How do you get a protein to settle on a surface crowded with positive charge? That is the problem posed by this site on a bacterial CRM domain-containing protein. Lysines and arginines project from its helices, beside a pair of histidines and a small hydrophobic patch. Their charged tips are comfortable in water, so a binder has to offer something in return for any water it displaces.

The target's sequence is: MTSSNADKKHLRRLGHNLKPVVTVAGNGLTENVTNEIERALTDHELIKIKLVAEDRDAKKALTNTICTGHNATLVQSIGHMLLIYRKAKTPDPRLSNLLR

The starting design is a 94-residue minibinder: SPNSFRRIARRAARAVARYNPDDREAERRFNILMRRLRRRLRREGREELTDEELQEIASLMEDIMPDEVLEEVLEEIFGEDGEEDEEFDESLFD

In silico complex, binder last:
């Protein structure tokens, strides 16, 4: 799915009621957090992450690191919630938040 | 703070004025939501909106804004950049 305005609008609607799959807090992007994000993107394609940072620069740096490191598109960043998307090669219709 | 009612309300009010001029229904829906949120914040002794309250504002913007400006509007309202010290009359939502 390309990241056109219409595509992002659809993804935001799908994401409104999602619960965060992981919280990134004071310890930052630990190996466990990174592995959980990667697993969640592979399984669900569209995920919400709760991101607690000390200031706006730290939040922006973490957001950029997550999106770049996981090759994910930033769909929405509101408050502490980060909604990101990565299309799976073979989406599982039981797990994908786009298909189920 | 980036999620304070004053900061978010100021930015949202500007966006509604800019992109919904003379749209009484959009303005009415916006004012009802903001008055409800301000009353809740006062009752609970908070100055900051919760993530759920921010999503309520974002959802309203998605309903009332033209599709072609929505992403820009969301960034203007919820983006981390910007000044905190601008004048804004919060009593508009009392």

Nothing here is measured in a lab: both the structures and the outcomes are computed. Each mutant makes one edit to the binder and is compared with the template, meaning the best design so far.

The first edit, A12→G, falls in the binder's first helix, where alanine has no steady contact with the target. Does it hurt or help predicted binding? Neither. Glycine makes no lasting contact either, and although the binder's E62 now rests against the target's R12, that brings no overall gain. The starting design remains the template.

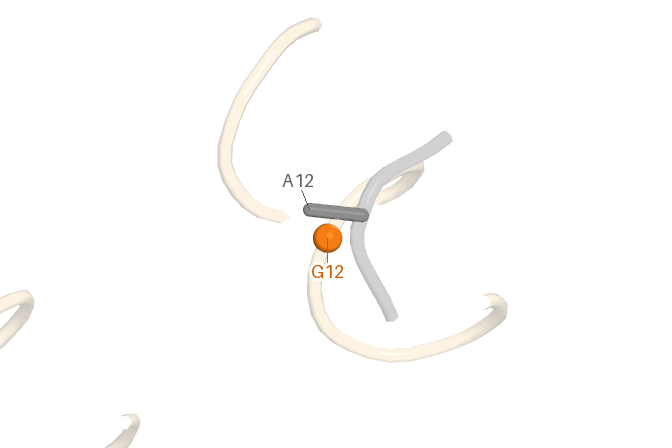
A12→G has no target residue near enough to draw; close-ups show the old side chain in gray, the new one in orange and target residues in blue. Here and below, any dashes link polar atoms that lie close in one sampled model; only those that persist from model to model count as bonds in the text.

The binder's N3 sits in a loop and only grazes the target's G79 and H80. Would N3→F be expected to make binding worse or better? Neither worse nor better. Phenylalanine does lie against both residues, and the binder's D81 gains a salt bridge to the target's R56. The contacts don't explain why these additions bring no benefit, and the edit is left behind.

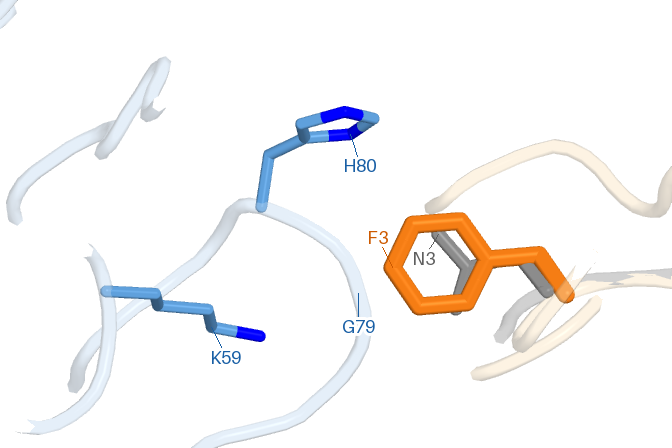
N3→F beside the target's K59, G79 and H80.

In the binder's fourth helix, E71 forms a salt bridge with the target's K8. Is the E71→Y mutant predicted to be the better binder? No, it is predicted to be worse. Its position on the target is too uncertain to read contacts from. A likely cause is the lost charge, since a neutral tyrosine cannot form an ion pair with lysine.

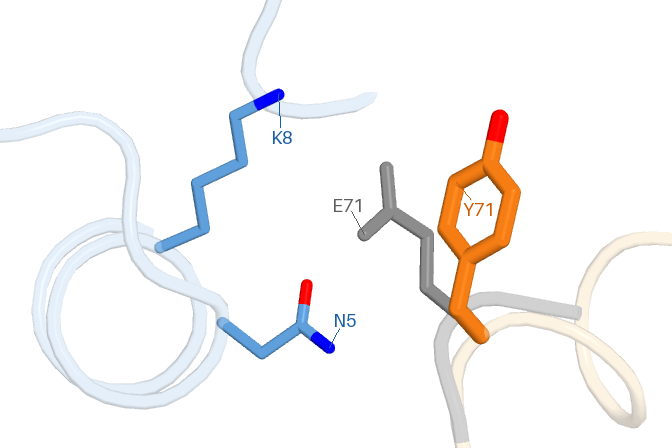
E71→Y with the target's N5 and K8.

L74→K changes a leucine in the same helix that leans on the target's R12. Which is predicted to bind more tightly, mutant or template? The template, by a wide margin. No reliable bound arrangement emerges for the mutant. Leucine can lie along the hydrocarbon stem of an arginine, whereas lysine probably brings an unwelcome positive charge up against another.

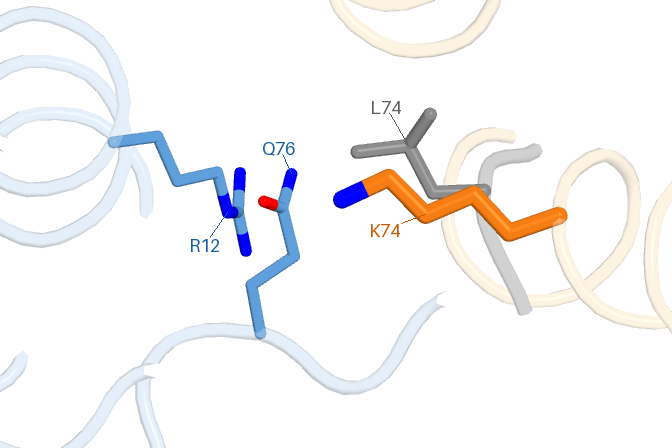
L74→K near the target's R12 and Q76.

D51, in the binder's third helix, hydrogen-bonds to both the backbone and the side chain of the target's H80, and sits against H80 and M81. Is the design a worse binder after D51→I? Yes, far worse in the prediction, which cannot place it with confidence. Isoleucine's side chain has no hydrogen-bonding groups, so it presumably gives up both bonds at once.

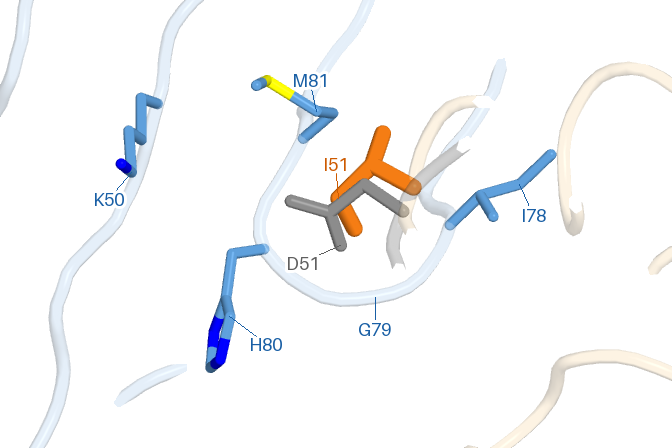
D51→I among the target's K50, I78, G79, H80 and M81.

D51→F puts an aromatic ring in place of that same aspartate, the partner of the target's H80. Does this hurt or help predicted binding? It hurts badly. Again there is no dependable picture of the complex. With a branched and an aromatic side chain both failing, it seems that hydrophobic surface cannot stand in for aspartate's compact, charged hydrogen-bond acceptor.

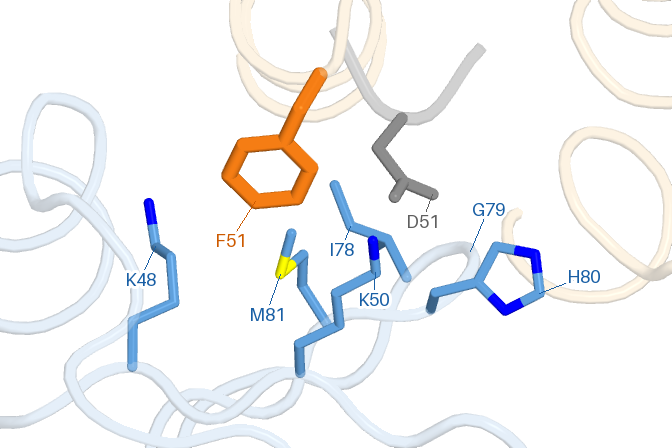
D51→F among the target's K48, K50, I78, G79, H80 and M81.

One turn along the helix, the binder's Q55 touches the target's H16 and hydrogen-bonds to it. Hypothetically, would Q55→V make binding worse or better? Worse, the prediction says, and it leaves the mutant's placement in doubt. Valine is short and wholly nonpolar, which may be a poor match for this spot beside a histidine.

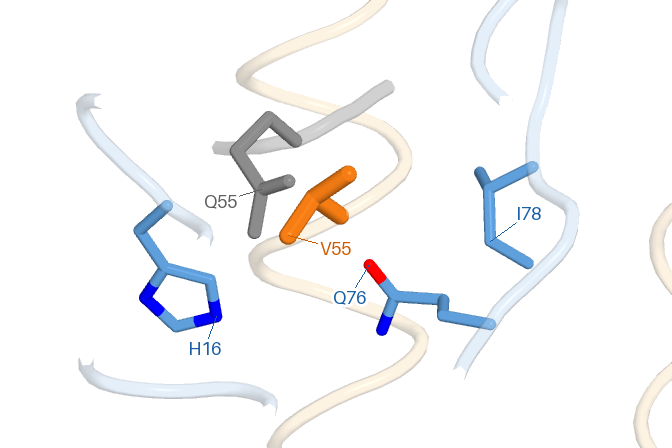
Q55→V with the target's H16, Q76 and I78.

Next door, the binder's L54 makes a hydrophobic contact with I78 on a target strand. Is L54→Y predicted to give the better binder? No, a worse one. The modelled complex is too unsure to show where tyrosine goes, but its large, rigid ring may not fit a space that suits leucine.

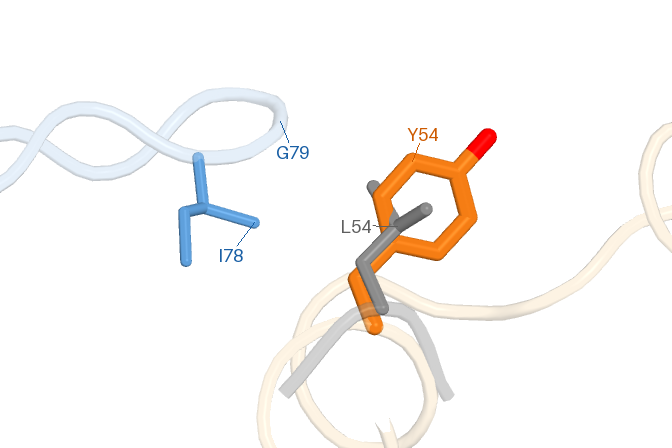
L54→Y next to the target's I78 and G79.

Q55→T returns to the glutamine that hydrogen-bonds to the target's H16. Which binds more tightly in the prediction, this mutant or the template? Neither; they look equivalent, and the template stays. Threonine still touches H16 but makes no hydrogen bond to it, so that bond appears dispensable. Threonine is nearly valine's shape, with a hydroxyl in place of one methyl, which suggests that some polarity matters more here than length.

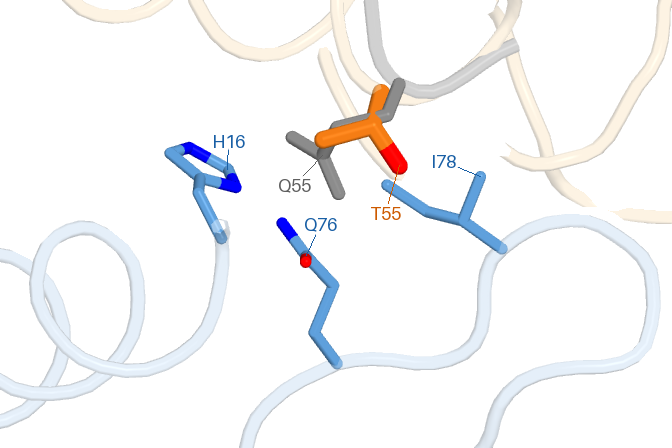
Q55→T with the target's H16, Q76 and I78.

N3→K puts a lysine at the loop position that brushes the target's G79 and H80. Is the result a worse binder than the template? Yes, it is predicted to bind worse, with no well-defined position on the target. Since the bulky phenylalanine is tolerated here, size is a less likely culprit than an extra positive charge facing a basic surface.

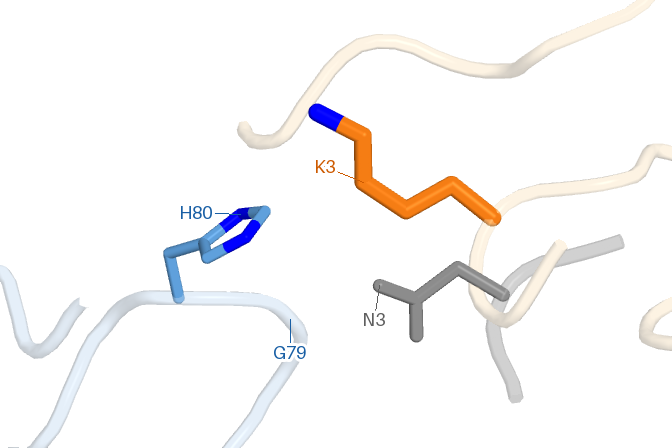
N3→K beside the target's G79 and H80.

E71→Q swaps the glutamate paired with the target's K8 for an amide of almost the same shape. Does that hurt or help computed binding? It hurts. The new contacts cannot be read with any certainty, but this is a cleaner comparison than tyrosine offers. Both neutral replacements lose ground, which points to the negative charge as the useful feature.

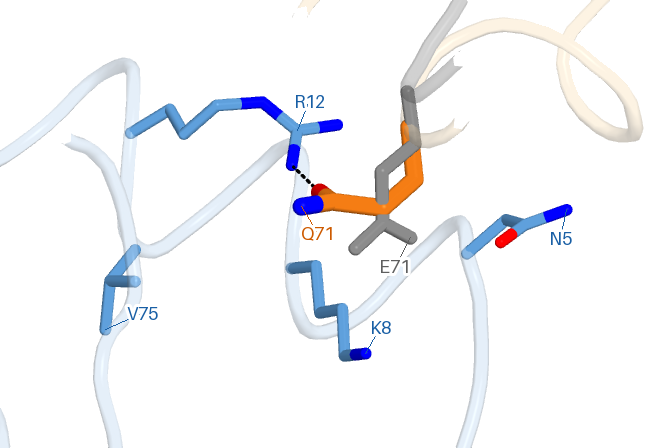
E71→Q with the target's N5, K8, R12 and V75.

In the loop after the fourth helix, the binder's E80 forms a salt bridge with the target's K59, while lying against R56 and hydrogen-bonding to it through its own backbone. Would E80→D make predicted binding worse or better? Neither, so glutamate stays. Aspartate keeps both R56 contacts but loses the K59 bridge. Elsewhere, the binder's D81 loses its bridge to the target's K60, and the binder's E62 meets the target's R12. Perhaps having an acid near this basic patch matters more than any particular pairing.

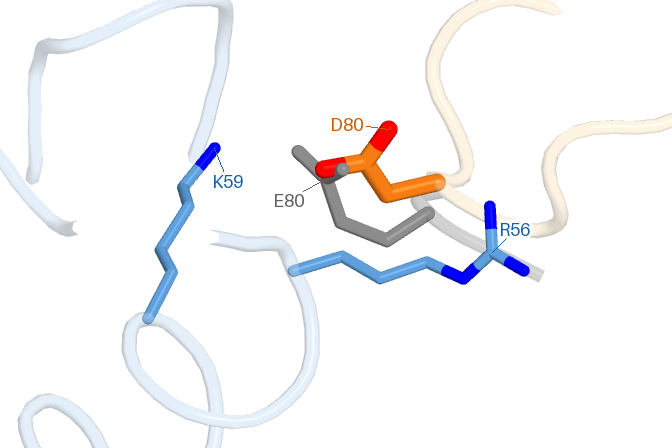
E80→D near the target's R56 and K59.

N3→M brings a flexible, nonpolar side chain to the spot where asparagine skims the target's G79 and H80. Is this mutant predicted to be the better binder? Yes, and it becomes the new template. Methionine nestles against H80. Phenylalanine also reaches that histidine, to no benefit, so the advantage may lie in how methionine bends to fit the ring without bringing lysine's charge.

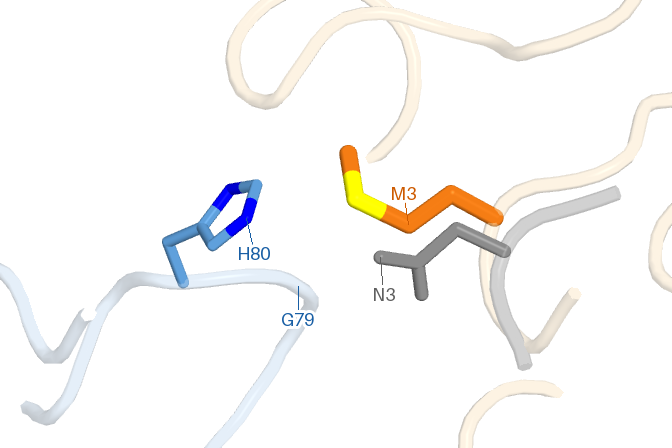
N3→M beside the target's G79 and H80.

With M3 in place, E80→Q alters the binder glutamate that contacts the target's R56 and K59. Which is expected to bind more tightly, mutant or template? The template. Glutamine keeps the R56 contacts and even adds a hydrogen bond to that residue's backbone, but it has no salt bridge to K59. Aspartate loses that bridge without penalty, so the missing charge is the likelier cause.

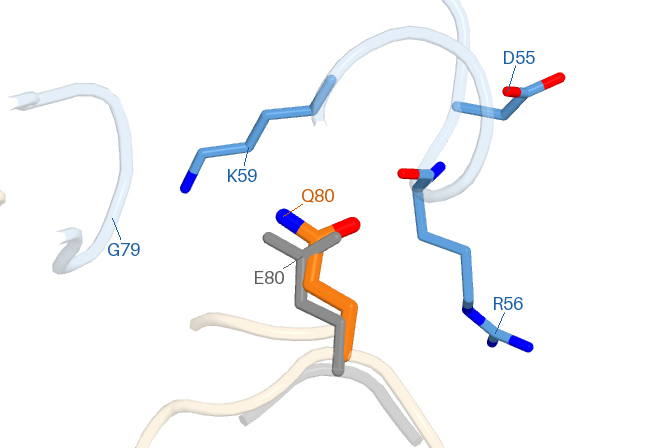
E80→Q with the target's D55, R56, K59 and G79.

L54→F replaces the leucine resting on the target's I78 with a purely hydrocarbon ring. Is the design a worse binder afterward? Yes, its computed binding is worse. Phenylalanine touches the target's G79 as well as I78, but a broader contact need not be a better fit. Both aromatics fall short here, suggesting that the trouble is the ring's bulk or shape more than tyrosine's hydroxyl.

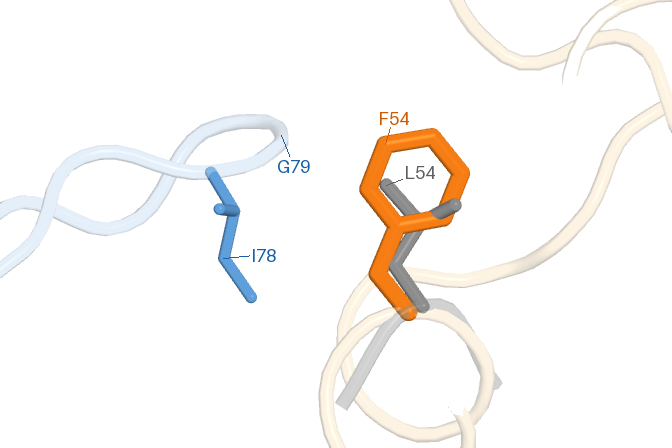
L54→F next to the target's I78 and G79.

E80→N puts a short amide where glutamate engages the target's R56 and K59. Does it hurt or help in the prediction? It hurts. Asparagine lies against R56 and keeps the backbone hydrogen bond, just as aspartate does. The two are alike in size and contacts, yet only the acid keeps pace with its template, which strengthens the case for negative charge.

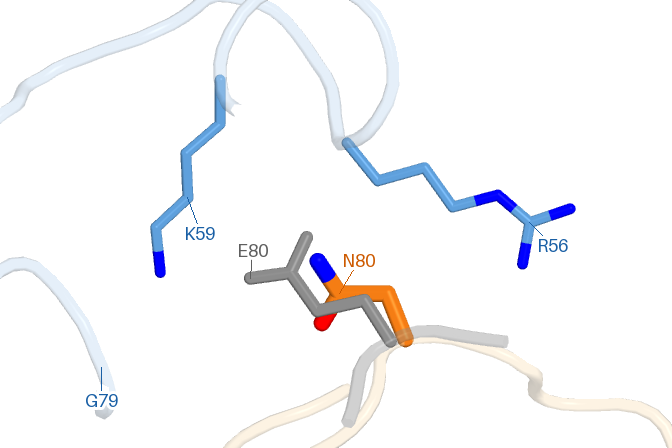
E80→N with the target's R56, K59 and G79.

In the template, E62 on the binder's third helix lies against the target's R12. Hypothetically, would E62→L make binding worse or better? Better, by the prediction, and the edit joins M3 in the template. Leucine contacts both R12 and R13, and its backbone hydrogen-bonds to the target's K9. An acid looks like the natural partner for arginine, but this glutamate has no salt bridge to give up. Leucine probably does more by covering the nonpolar stems of the two arginines.

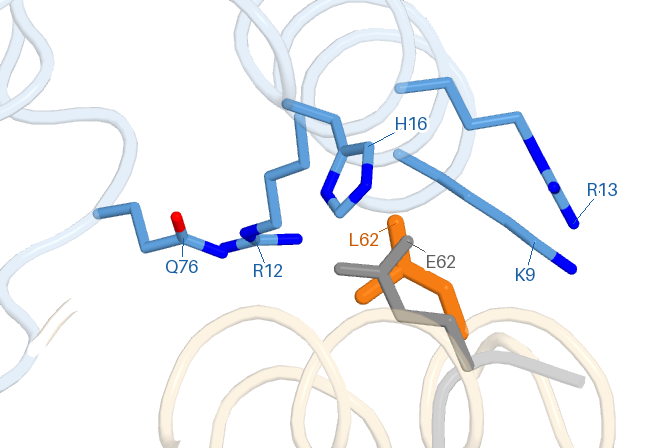
E62→L among the target's K9, R12, R13, H16 and Q76.

M3→T shortens the binder's loop residue that now sits against the target's H80. Is this mutant predicted to be the better binder? No, it is predicted to be far worse. Threonine has no consistent contact with the target, and the binder's L62 also loses touch with the target's R13. Threonine seems too short to reach the histidine, and losing that support may shift the binder elsewhere on the interface.

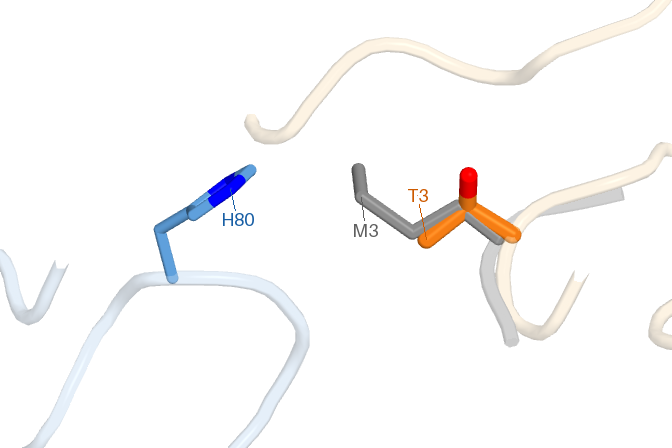
M3→T beside the target's H80.

The binder's S59, in the third helix, makes only a glancing contact with the target's H16. Compare the S59→M mutant with the template: which is predicted to bind more tightly? The mutant, so the edit is kept. Methionine lies against both R13 and H16 of the target. Its longer side chain probably fills space that serine leaves open, extending the nonpolar surface one helical turn from the binder's L62.

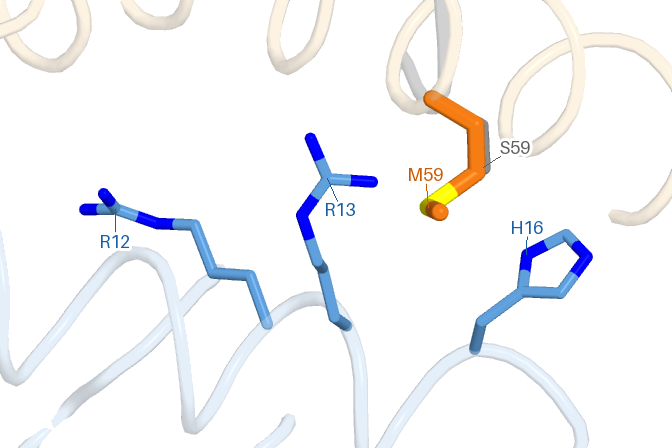
S59→M with the target's R12, R13 and H16.

The best design overall carries N3→M + S59→M + E62→L. It is predicted to bind far better than the starting design, and its interface is modelled with confidence.

Its sequence is: SPMSFRRIARRAARAVARYNPDDREAERRFNILMRRLRRRLRREGREELTDEELQEIAMLMLDIMPDEVLEEVLEEIFGEDGEEDEEFDESLFD

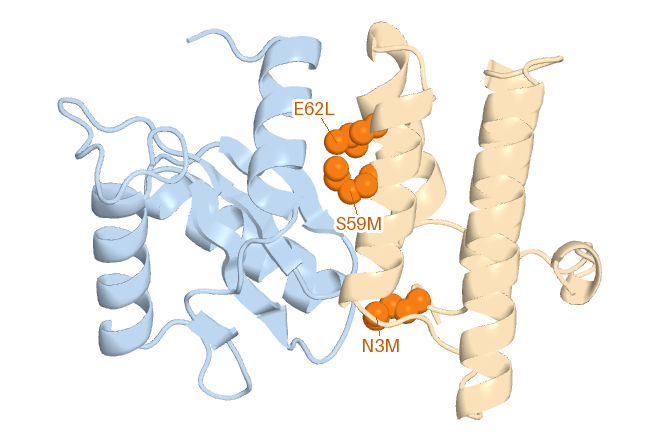
The whole final complex, with the target in pale blue, the binder in pale orange and the side chains that differ from the start as orange spheres.

So what does this target want from a binder? The predictions favor acids at particular places. The binder's D51 hydrogen-bonds to the target's H80, its E71 pairs with the target's K8, and its position 80, near the target's R56 and K59, does about equally well with glutamate or aspartate. In the final model, the binder's D63, D67 and D81 also form salt bridges, to the target's R13, K9 and R56 respectively, though no edit tests them.

Between those charges, the predictions favor nonpolar side chains without rings. On the target's helix, the binder's M59, L62 and L74 cover R12, R13 and H16. Across the site, the binder's L54 meets the target's I78, and its M3 meets the target's H80. Binder position 55 seems to prefer some polarity, accepting glutamine or threonine but faring worse with valine.

On the binder, the predictions argue against lysine at 3 or 74, a hydrophobic replacement at 51, a neutral residue at 71 or 80, an aromatic ring at 54, and cutting M3 back to threonine. The design they favor treats the target's basic residues as having two useful parts, offering acids to their charged tips and leucine or methionine to their long stems.